Client: The target is 5-carboxymethyl-2-hydroxymuconate isomerase from Duganella. The binder covers a patch of helices and loops where greasy side chains sit among charged and polar ones. These are the two sequences.
Target: MPHLVIEVTRELLPQPGGAKSLLPVLGDIHSEFSHLGFARLEDMKSRVVVQDAALAGGDEEAQFIVATLTTTQDRPHTMQRAMADLIRSRLHQFIESQQLASSWQCCVFFRHVGTEGYIKSQSR
Starting binder: DDEEAALEFFNFIDEHFNEEEKEEIIEELYEKGKENKKSKKSLKEFYAEFFEELKELHKKKKKQ

In silico complex, binder last:
């Protein structure tokens, strides 16, 4: 079930490629989660949303990437930390490789909703 | 199954280690996981071996 949503300011993304440049990173996260038993590969879903406007305090030039991982299965706290830190590390590494002059932040949220809060339907 | 092995491992960690130790264990998990990709061991075997290492470390700390 895990859904990973990446919200990223446009300047953190390389050109060409834009948001699609994150797909290999997301694939690596999915693979690593599977290899550590955090989730099954087929249950993981990720998507990227590019931000048209952003503000951090009074800073209109702020650059940041925010990941939100939403799950329905309750997990031990240290496991949640390991899952979140893996996401943070991979995103940080990707942005750092861009060698940007501006400062930026990488933030990760872990959200748990009960199974009553999640409904999925699937074609075929 | 593989997910059950991970859950059992992390339940033990939550119960028996402080925050600094948990950080070290997470770092070691990532390194051992990289090595295990090159290995023929199942994830269940991987966690069982790491679990035994941590149980021995925990026993030694109780003897101090």
């Amino acid at each position: 079930m895990p859904h990973l949503v990446i919200e990223v300011t446009r300047e953190l993304l390389p050109q060409p490629g834009g948001a699609k440049s994150l797909l290999p990173v997301l694939g690596d996260i999915h693979s690593e989660f599977s290899h550590l038993g955090f989730a099954r590969l087929e249950d993981m879903k990720s998507r990227v949303v590019v931000q048209d406007a952003a503000l951090a305090g009074g800073d209109e030039e702020a650059q940041f990437i925010v990941a939100t991982l939403t799950t329905t299965q309750d997990r031990p706290h240290t496991m949640q930390r390991a899952m979140a830190d893996l996401i943070r590390s991979r995103l940080h590494q990707f942005i750092e490789s861009q060698q940007l002059a501006s400062s930026w932040q990488c933030c990760v949220f872990f959200r748990h909703v009960g199974t009553e809060g999640y409904i999925k339907s699937q074609s075929r | 199954d593989d997910e059950e092995a991970a859950l059992e491992f992390f339940n033990f960690i939550d119960e028996h280690f402080n925050e600094e130790e948990k950080e070290e264990i997470i770092e070691e998990l990532y390194e051992k996981g990289k090595e295990n990709k090159k290995s023929k061991k199942s994830l269940k075997e991987f966690y069982a071996e790491f679990f035994e290492e941590l149980k021995e470390l925990h026993k030694k700390k109780k003897k101090q």
What does this first template hold on to?

Consultant: Everything here is computed, not measured: a model predicts each complex and judges from it how binding should change. The binder is three helices. In the modelled complex, helix 1 lays Phe10 over the target's Phe38, Pro76, Thr78, Met79 and Ala82, while Asp14 hydrogen-bonds to Thr78 and to the backbone of His77 and Thr78. From helix 2, Ile26, Leu29 and Tyr30 cover target residues from Leu36 to Leu86. Helix 3 adds Leu43 and Tyr47 near target Leu36.

Client: Start at the edge of helix 1. What about E3K/S39K/K62L?

Consultant: Binder Glu3 packs against target Ala39 and hydrogen-bonds to the backbone of Arg40; Ser39 and Lys62 touch nothing steadily. This candidate is expected to neither help nor hurt, so the template stays. Lys3 only grazes target Gly37 and Gln73, and positions 39 and 62 remain free of contacts. Glu3's contacts are probably worth little.

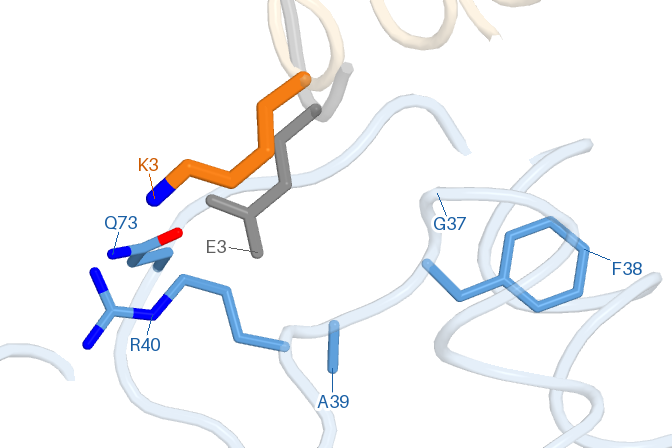
Close-up of E3K, old side chain gray, new one orange and target blue, with Gly37, Phe38, Ala39, Arg40 and Gln73 drawn. Dashes in these pictures mark polar contacts in a single prediction; a bond that most other predictions lack is treated as absent in the text.

Client: Next is E3V/D14L/L29I. Asp14 also packs on target Pro76, and Leu29 on Leu36 and Phe38. What happens?

Consultant: The candidate is expected to hurt badly, and the template is kept. Leu14 still packs on target Pro76 and Thr78, but its hydrogen bonds are gone. Val3 and Ile29 make only slight contacts. A likely factor is that leucine's side chain cannot hydrogen-bond as aspartate's does, though three mutations changed together.

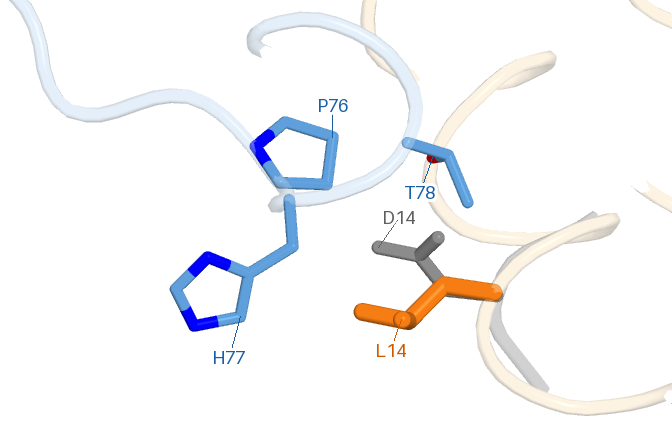
Close-up of D14L, with target residues Pro76, His77 and Thr78.

Client: And E19S/I26L/K37Y, all on helix 2?

Consultant: In the template, Glu19 forms a salt bridge with target Arg81, Ile26 packs on Thr78, Arg81 and Ala82, and Lys37 packs on His35. Together these mutations are expected to hurt, plainly but not drastically, and none is adopted. Ser19 has no steady contact, Leu26 loses Arg81, and Tyr37 still packs on His35. Serine carries no charge to pair with arginine, which may contribute.

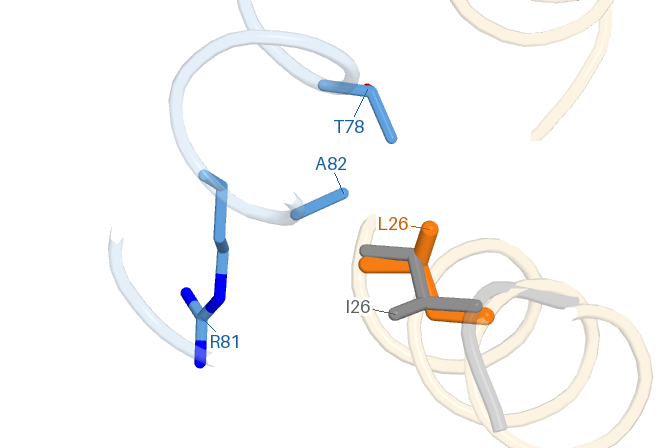
Close-up of I26L, with target residues Thr78, Arg81 and Ala82.

Client: Consider E3K/K22Q/Y30F. Lys22 packs on target Thr78. What does Tyr30 do?

Consultant: It packs on target Leu36 and Leu86 and hydrogen-bonds to the backbone of Ala82 and Leu86. The expected effect of the trio is close to nil, and the template does not change. Phe30 gives up the hydrogen bonds but packs on Leu36, Ala82 and Leu86. Gln22 keeps Thr78 and gains a hydrogen bond to Arg81, and Lys3 hydrogen-bonds to Gln73. Phenylalanine's greasy ring probably makes up for much of the lost polar contact.

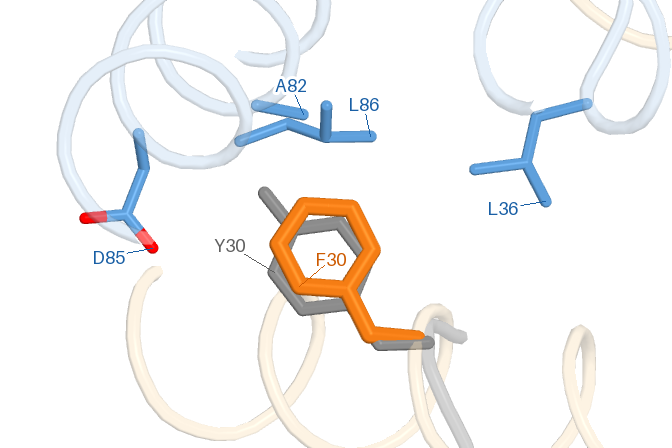
Close-up of Y30F, with target residues Leu36, Ala82, Asp85 and Leu86.

Client: How does E3Y/D14L/K37Y fare, given what Glu3, Asp14 and Lys37 already do?

Consultant: Expect it to hurt badly; the template holds. Tyr3 finds new partners, hydrogen-bonding to target Gln73 and Arg75, and Tyr37 keeps His35. Leu14 packs on His77 and Thr78 without hydrogen bonds, while Phe10 loses Pro76 and Ile26 loses Thr78. New contacts at the edge apparently do not offset losses nearer the middle.

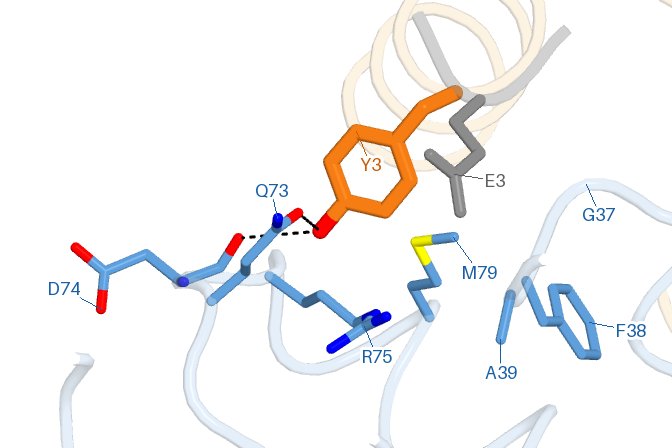
Close-up of E3Y, with target residues Gly37, Phe38, Ala39, Gln73, Asp74, Arg75 and Met79.

Client: What about greasy swaps only, E3L/I13F/L29V? Ile13 packs on target Thr78.

Consultant: Here too the prediction is a large loss, so the template stands. Leu3 reaches target Phe38, but Phe13 barely meets Thr78, and Val29 keeps Leu36 while losing Phe38. Size may be the issue: phenylalanine is bulkier than isoleucine, and valine is smaller than leucine.

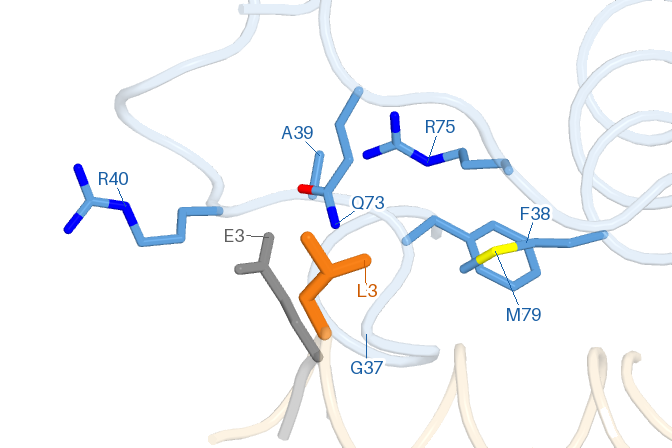
Close-up of E3L, with target residues Gly37, Phe38, Ala39, Arg40, Gln73, Arg75 and Met79.

Client: Then D14T/G33D/Y47S, one mutation on each helix?

Consultant: Asp14 has the contacts already described, Gly33 lies lightly against target Leu36, and Tyr47 packs on Leu36 and hydrogen-bonds to its backbone. The candidate is expected to hurt severely, leaving the template in place. The model cannot settle on a complex, so there are no new contacts to read and no single mutation to blame. One plausible factor is that serine is too small to replace tyrosine's aromatic packing.

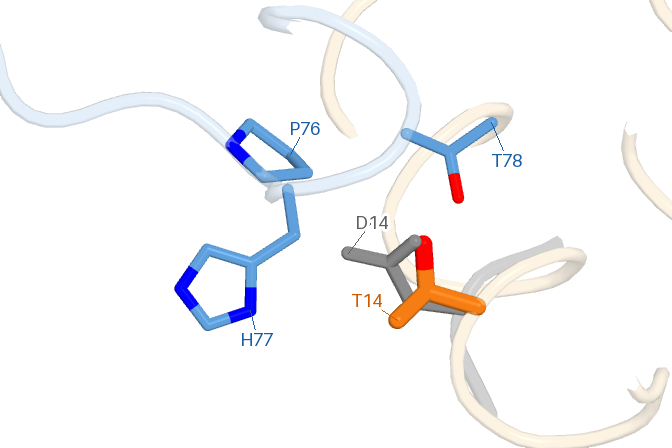
Close-up of D14T, the variant laid onto the earlier design's pose, with target residues Pro76, His77 and Thr78.

Client: Try K22Y/L29I/L43E. Leu43 packs on target His35 and Leu36, yes?

Consultant: Yes, while Lys22 covers Thr78 and Leu29 covers Leu36 and Phe38. The three together are expected to hurt a great deal, and the template is retained. Again no reliable placement emerges, so the new contacts are unknown. Glutamate's charge is a poor match for greasy Leu36, which may be part of the problem.

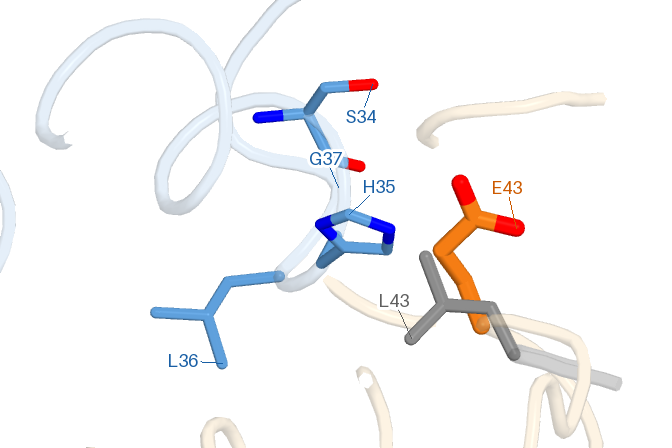
Close-up of L43E, with target residues Ser34, His35, Leu36 and Gly37.

Client: E19D/E23S/I26A stays within helix 2. Glu23 only skims target Arg81 in the template. What is the prediction?

Consultant: Glu19 is the one bridging to Arg81, and Ile26 packs on Thr78, Arg81 and Ala82. This candidate should hurt badly, and the template carries on. None of the three new residues keeps a steady contact. Alanine has much less greasy surface than isoleucine, and serine has no charge for Arg81, so both may matter.

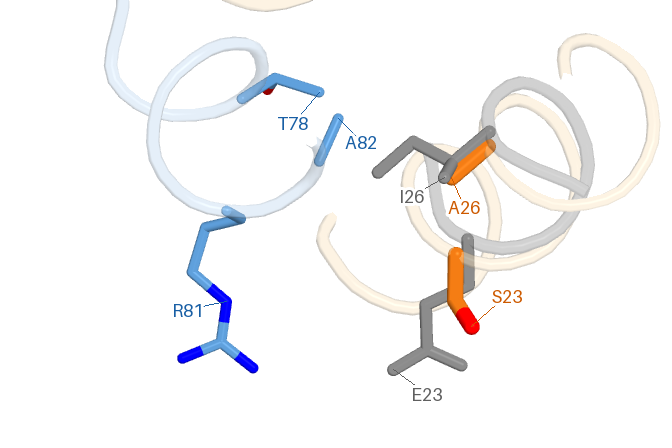
Close-up of I26A and E23S, with target residues Thr78, Arg81 and Ala82.

Client: E3K/Y30F/K62L brings back three familiar mutations. And this combination?

Consultant: Glu3 and Tyr30 have the polar contacts described earlier, and Lys62 has none. No real change is expected, so the template remains. Lys3 just reaches target Gly37, Phe30 packs on Leu36, Ala82, Asp85 and Leu86, and Leu62 touches nothing. Phenylalanine again seems a fair stand-in for tyrosine at position 30.

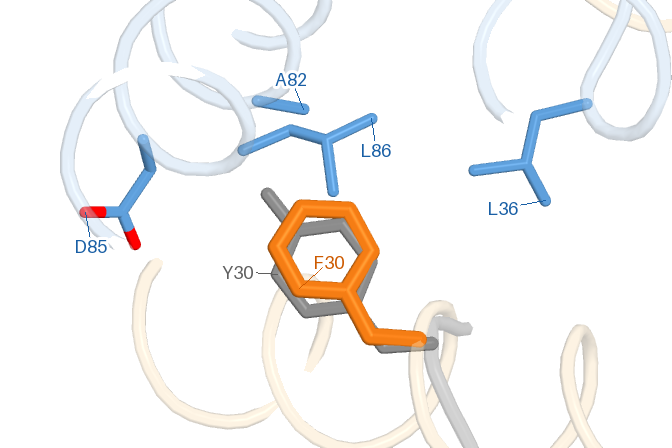
Close-up of Y30F, with target residues Leu36, Ala82, Asp85 and Leu86.

Client: Now F10Y/L43Q/Y47D, which touches the large Phe10 contact as well as helix 3.

Consultant: Phe10 meets five target residues, Leu43 meets His35 and Leu36, and Tyr47 packs on and hydrogen-bonds at Leu36. The forecast is a heavy loss, with the template unaltered. Tyr10 keeps all five of its partners. Gln43 keeps only Leu36, and Asp47 hardly meets it. The more polar side chains on helix 3 probably suit Leu36 poorly, though F10Y cannot be cleared.

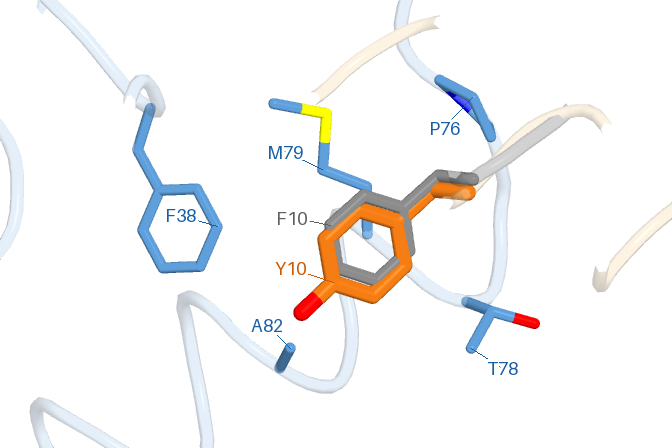
Close-up of F10Y, with target residues Phe38, Pro76, Thr78, Met79 and Ala82.

Client: What of K22R/Y30F/K34E? Does Lys34 touch anything?

Consultant: Nothing steady; Lys22 packs on target Thr78, and Tyr30 has its usual packing and hydrogen bonds. This candidate is expected to help, so all three mutations enter the template. Arg22 keeps Thr78, and Phe30 packs on Leu36, Ala82 and Leu86. Glu34 forms a salt bridge with target Arg90, though it sits near the like-charged Glu32. Elsewhere, Glu23 now bridges to Arg81 and Lys37 to Glu32. Better charge pairing is a reasonable explanation, but the shares are not separable.

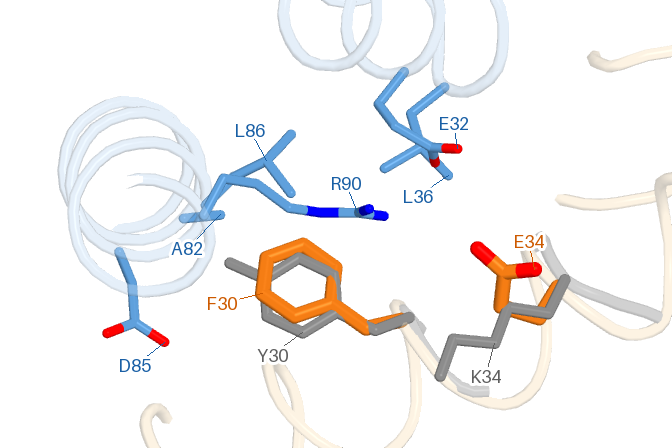
Close-up of Y30F and K34E, with target residues Glu32, Leu36, Ala82, Asp85, Leu86 and Arg90.

Client: On that new template, A6Q/I13Y/E23M?

Consultant: Ala6 packs on target Gly37, Ile13 on Thr78, and Glu23 holds its salt bridge with Arg81. The trio is expected to hurt badly and is dropped. The whole binder shifts on the target. Gln6 hydrogen-bonds to the backbone of Leu36 and Gly37, and Tyr13 to Asp85, but Met23 has lost the salt bridge, and Glu3 and Leu7 lose their packing. Methionine has no charge to offer Arg81; the shift blurs any finer reading.

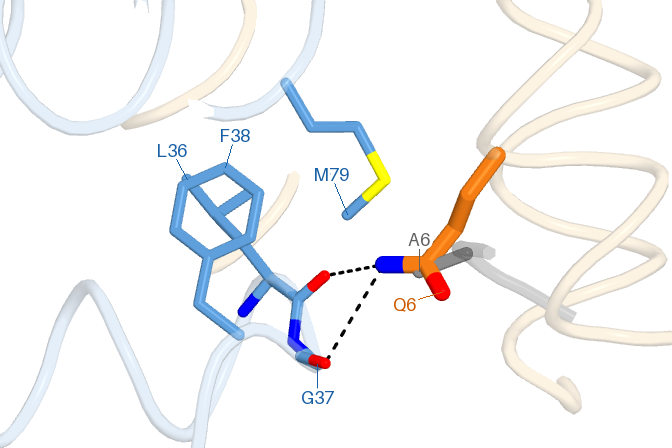
Close-up of A6Q, with target residues Leu36, Gly37, Phe38 and Met79.

Client: And A6R/S39I/S42P? Ser42 sits in the loop before helix 3.

Consultant: Neither serine has a steady target contact, and Ala6 packs on Gly37. The prediction is that this helps, and the template takes on all three. Arg6 still packs on target Gly37 and adds a hydrogen bond to its backbone; Ile39 and Pro42 touch nothing. Phe46 gains Leu36, though Glu3 loses both its contacts. Arginine's reach and polarity may help at position 6, but the contacts cannot say what S39I and S42P contribute.

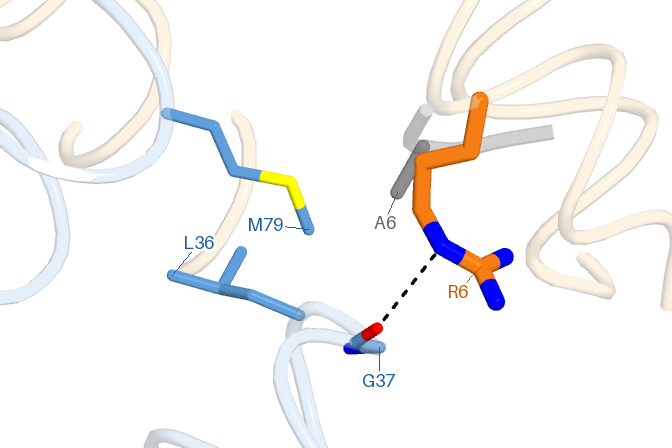
Close-up of A6R, with target residues Leu36, Gly37 and Met79.

Client: R6I/I13A/F30Y alters two recent arrivals, Arg6 and Phe30, along with Ile13. What should we expect?

Consultant: At this point Arg6 holds Gly37, Ile13 packs on Thr78, and Phe30 packs on target Leu36, Ala82, Asp85 and Leu86. The candidate is expected to help, and it becomes the template. Ile6 packs on Gly37 and Met79, and the smaller Ala13 still packs on Thr78. Tyr30 regains hydrogen bonds to the backbone of Ala82 and Leu86, and Leu29 again covers Leu36 and Phe38. Isoleucine's greasy side chain probably suits Met79, but no one mutation can claim the gain.

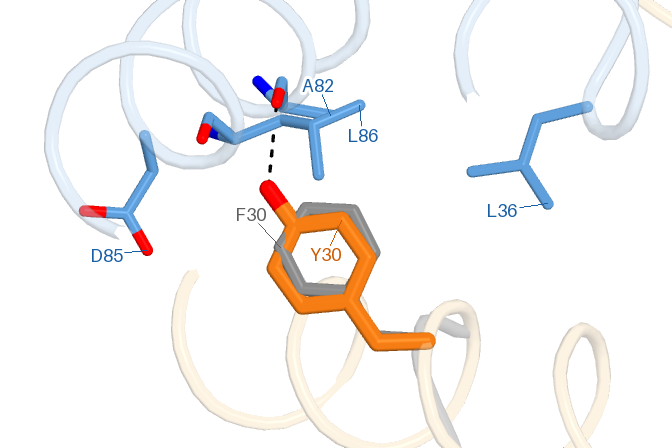
Close-up of F30Y, with target residues Leu36, Ala82, Asp85 and Leu86.

Client: How sensitive is that packing to shape? Take I6V/I26V/L29M.

Consultant: Ile6 covers target Gly37 and Met79, Ile26 covers Thr78, Arg81 and Ala82, and Leu29 covers Leu36 and Phe38. The set is expected to hurt, a plain setback, and the template is unchanged. Val6 keeps both contacts, but Val26 retains only Ala82 and Met29 only Phe38. Valine's smaller side chain may simply cover less at position 26.

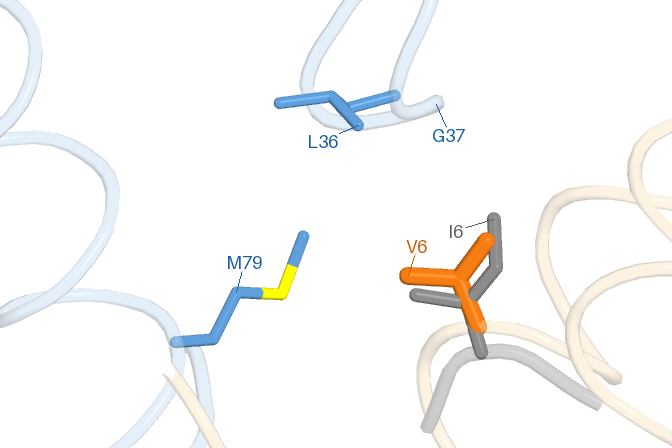
Close-up of I6V, with target residues Leu36, Gly37 and Met79.

Client: R22N/K37Y/L43N adds polar or aromatic groups. What do they replace?

Consultant: Arg22 packs on target Thr78, Lys37 packs on His35 and bridges to Glu32, and Leu43 packs on Leu36. Overall this is expected to hurt, again plainly, so the template is kept. All three gain a hydrogen bond: Asn22 to Thr78, Tyr37 to His35, Asn43 to the backbone of His35. Yet Tyr37 loses the salt bridge and Asn43 loses Leu36. Neutral tyrosine cannot replace lysine's charge, and asparagine is a poor greasy partner.

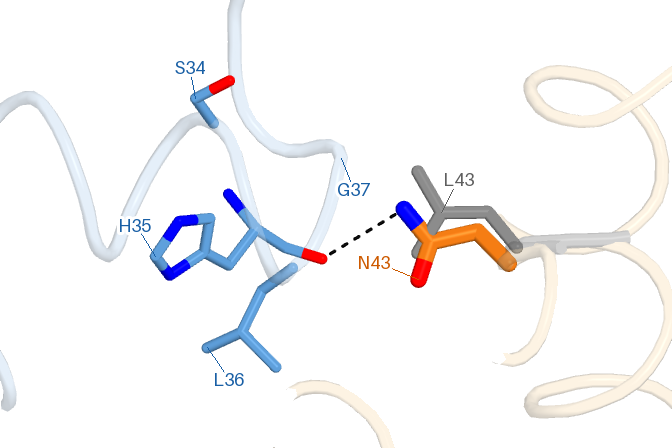
Close-up of L43N, with target residues Ser34, His35, Leu36 and Gly37.

Client: What about A13Y/I26P/L43K?

Consultant: Ala13 packs on target Thr78, Ile26 on Thr78, Arg81 and Ala82, and Leu43 on Leu36. The expected result is a severe loss, and the template survives intact. No dependable complex is predicted, so new contacts cannot be described. Proline tends to disrupt helices, and position 26 lies within one; that is a likely contributor, not a proven cause.

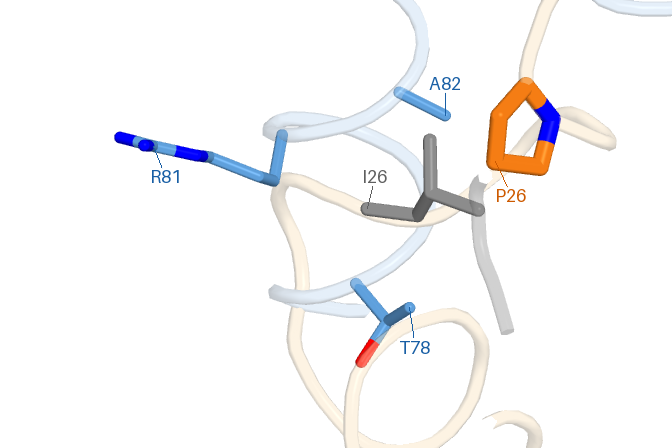
Close-up of I26P, the variant laid onto the earlier design's pose, with target residues Thr78, Arg81 and Ala82.

Client: And E23D/Y30D/Y47R?

Consultant: Glu23 bridges to target Arg81, Tyr30 packs on Leu36 and Leu86 and hydrogen-bonds to the backbone of Ala82 and Leu86, and Tyr47 hydrogen-bonds to the backbone of Leu36. This candidate is expected to hurt badly, and the template does not move. The model again finds no trustworthy arrangement. Aspartate cannot supply tyrosine's aromatic packing at position 30, which may explain part of it.

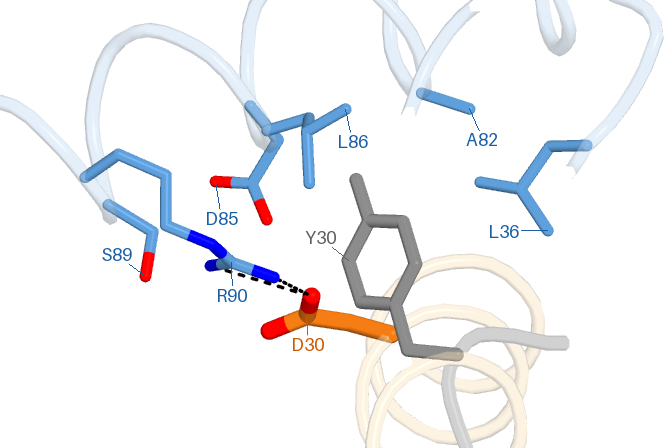
Close-up of Y30D, with target residues Leu36, Ala82, Asp85, Leu86, Ser89 and Arg90.

Client: Which design comes out best overall?

Consultant: The one reached with R6I/I13A/F30Y, predicted to be far better than the start. Relative to that start it carries A6I/I13A/K22R/K34E/S39I/S42P, with Tyr30 back in place.
Best design: DDEEAILEFFNFADEHFNEEEREEIIEELYEKGEENKKIKKPLKEFYAEFFEELKELHKKKKKQ

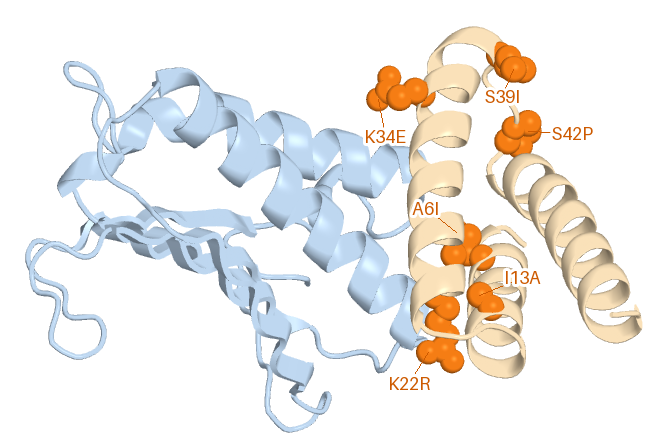
The whole final complex, target pale blue and binder pale orange, with side chains that differ from the start as orange spheres.

Client: So what does this target want from a binder?

Consultant: The predictions favor a greasy core with polar contacts around it. Phe10, Ile26, Leu29 and Leu43 carry much of the packing, against target residues from Leu36 to Ala82. Every candidate that altered one of them is expected to hurt, including close swaps such as leucine or valine at 26, though always alongside other mutations. At position 6, isoleucine looks suitable and arginine also appears in a favorable set. Position 13 seems to want something small: alanine fits, while phenylalanine and tyrosine appear only in poor candidates.

Polar groups matter where they have partners. Asp14 is best kept for its hydrogen bonds at target His77 and Thr78, and Glu23 for Arg81. Lys37 can pair with Glu32, whereas tyrosine there appears only in losing sets. Glu34 joins a helpful set near Arg90, but its own share is uncertain. Position 22 accepts lysine, glutamine or arginine. Position 30 wants an aromatic ring, tyrosine or phenylalanine, and Tyr47 is best left alone. Position 3 tolerates lysine, so it is a poor place to look for large gains.

What to avoid is charge or extra polarity facing Leu36, shrinking the greasy contacts, and proline within helix 2. Because mutations were always tested in groups, these are leanings from predictions, and whether any of these designs really binds remains unknown.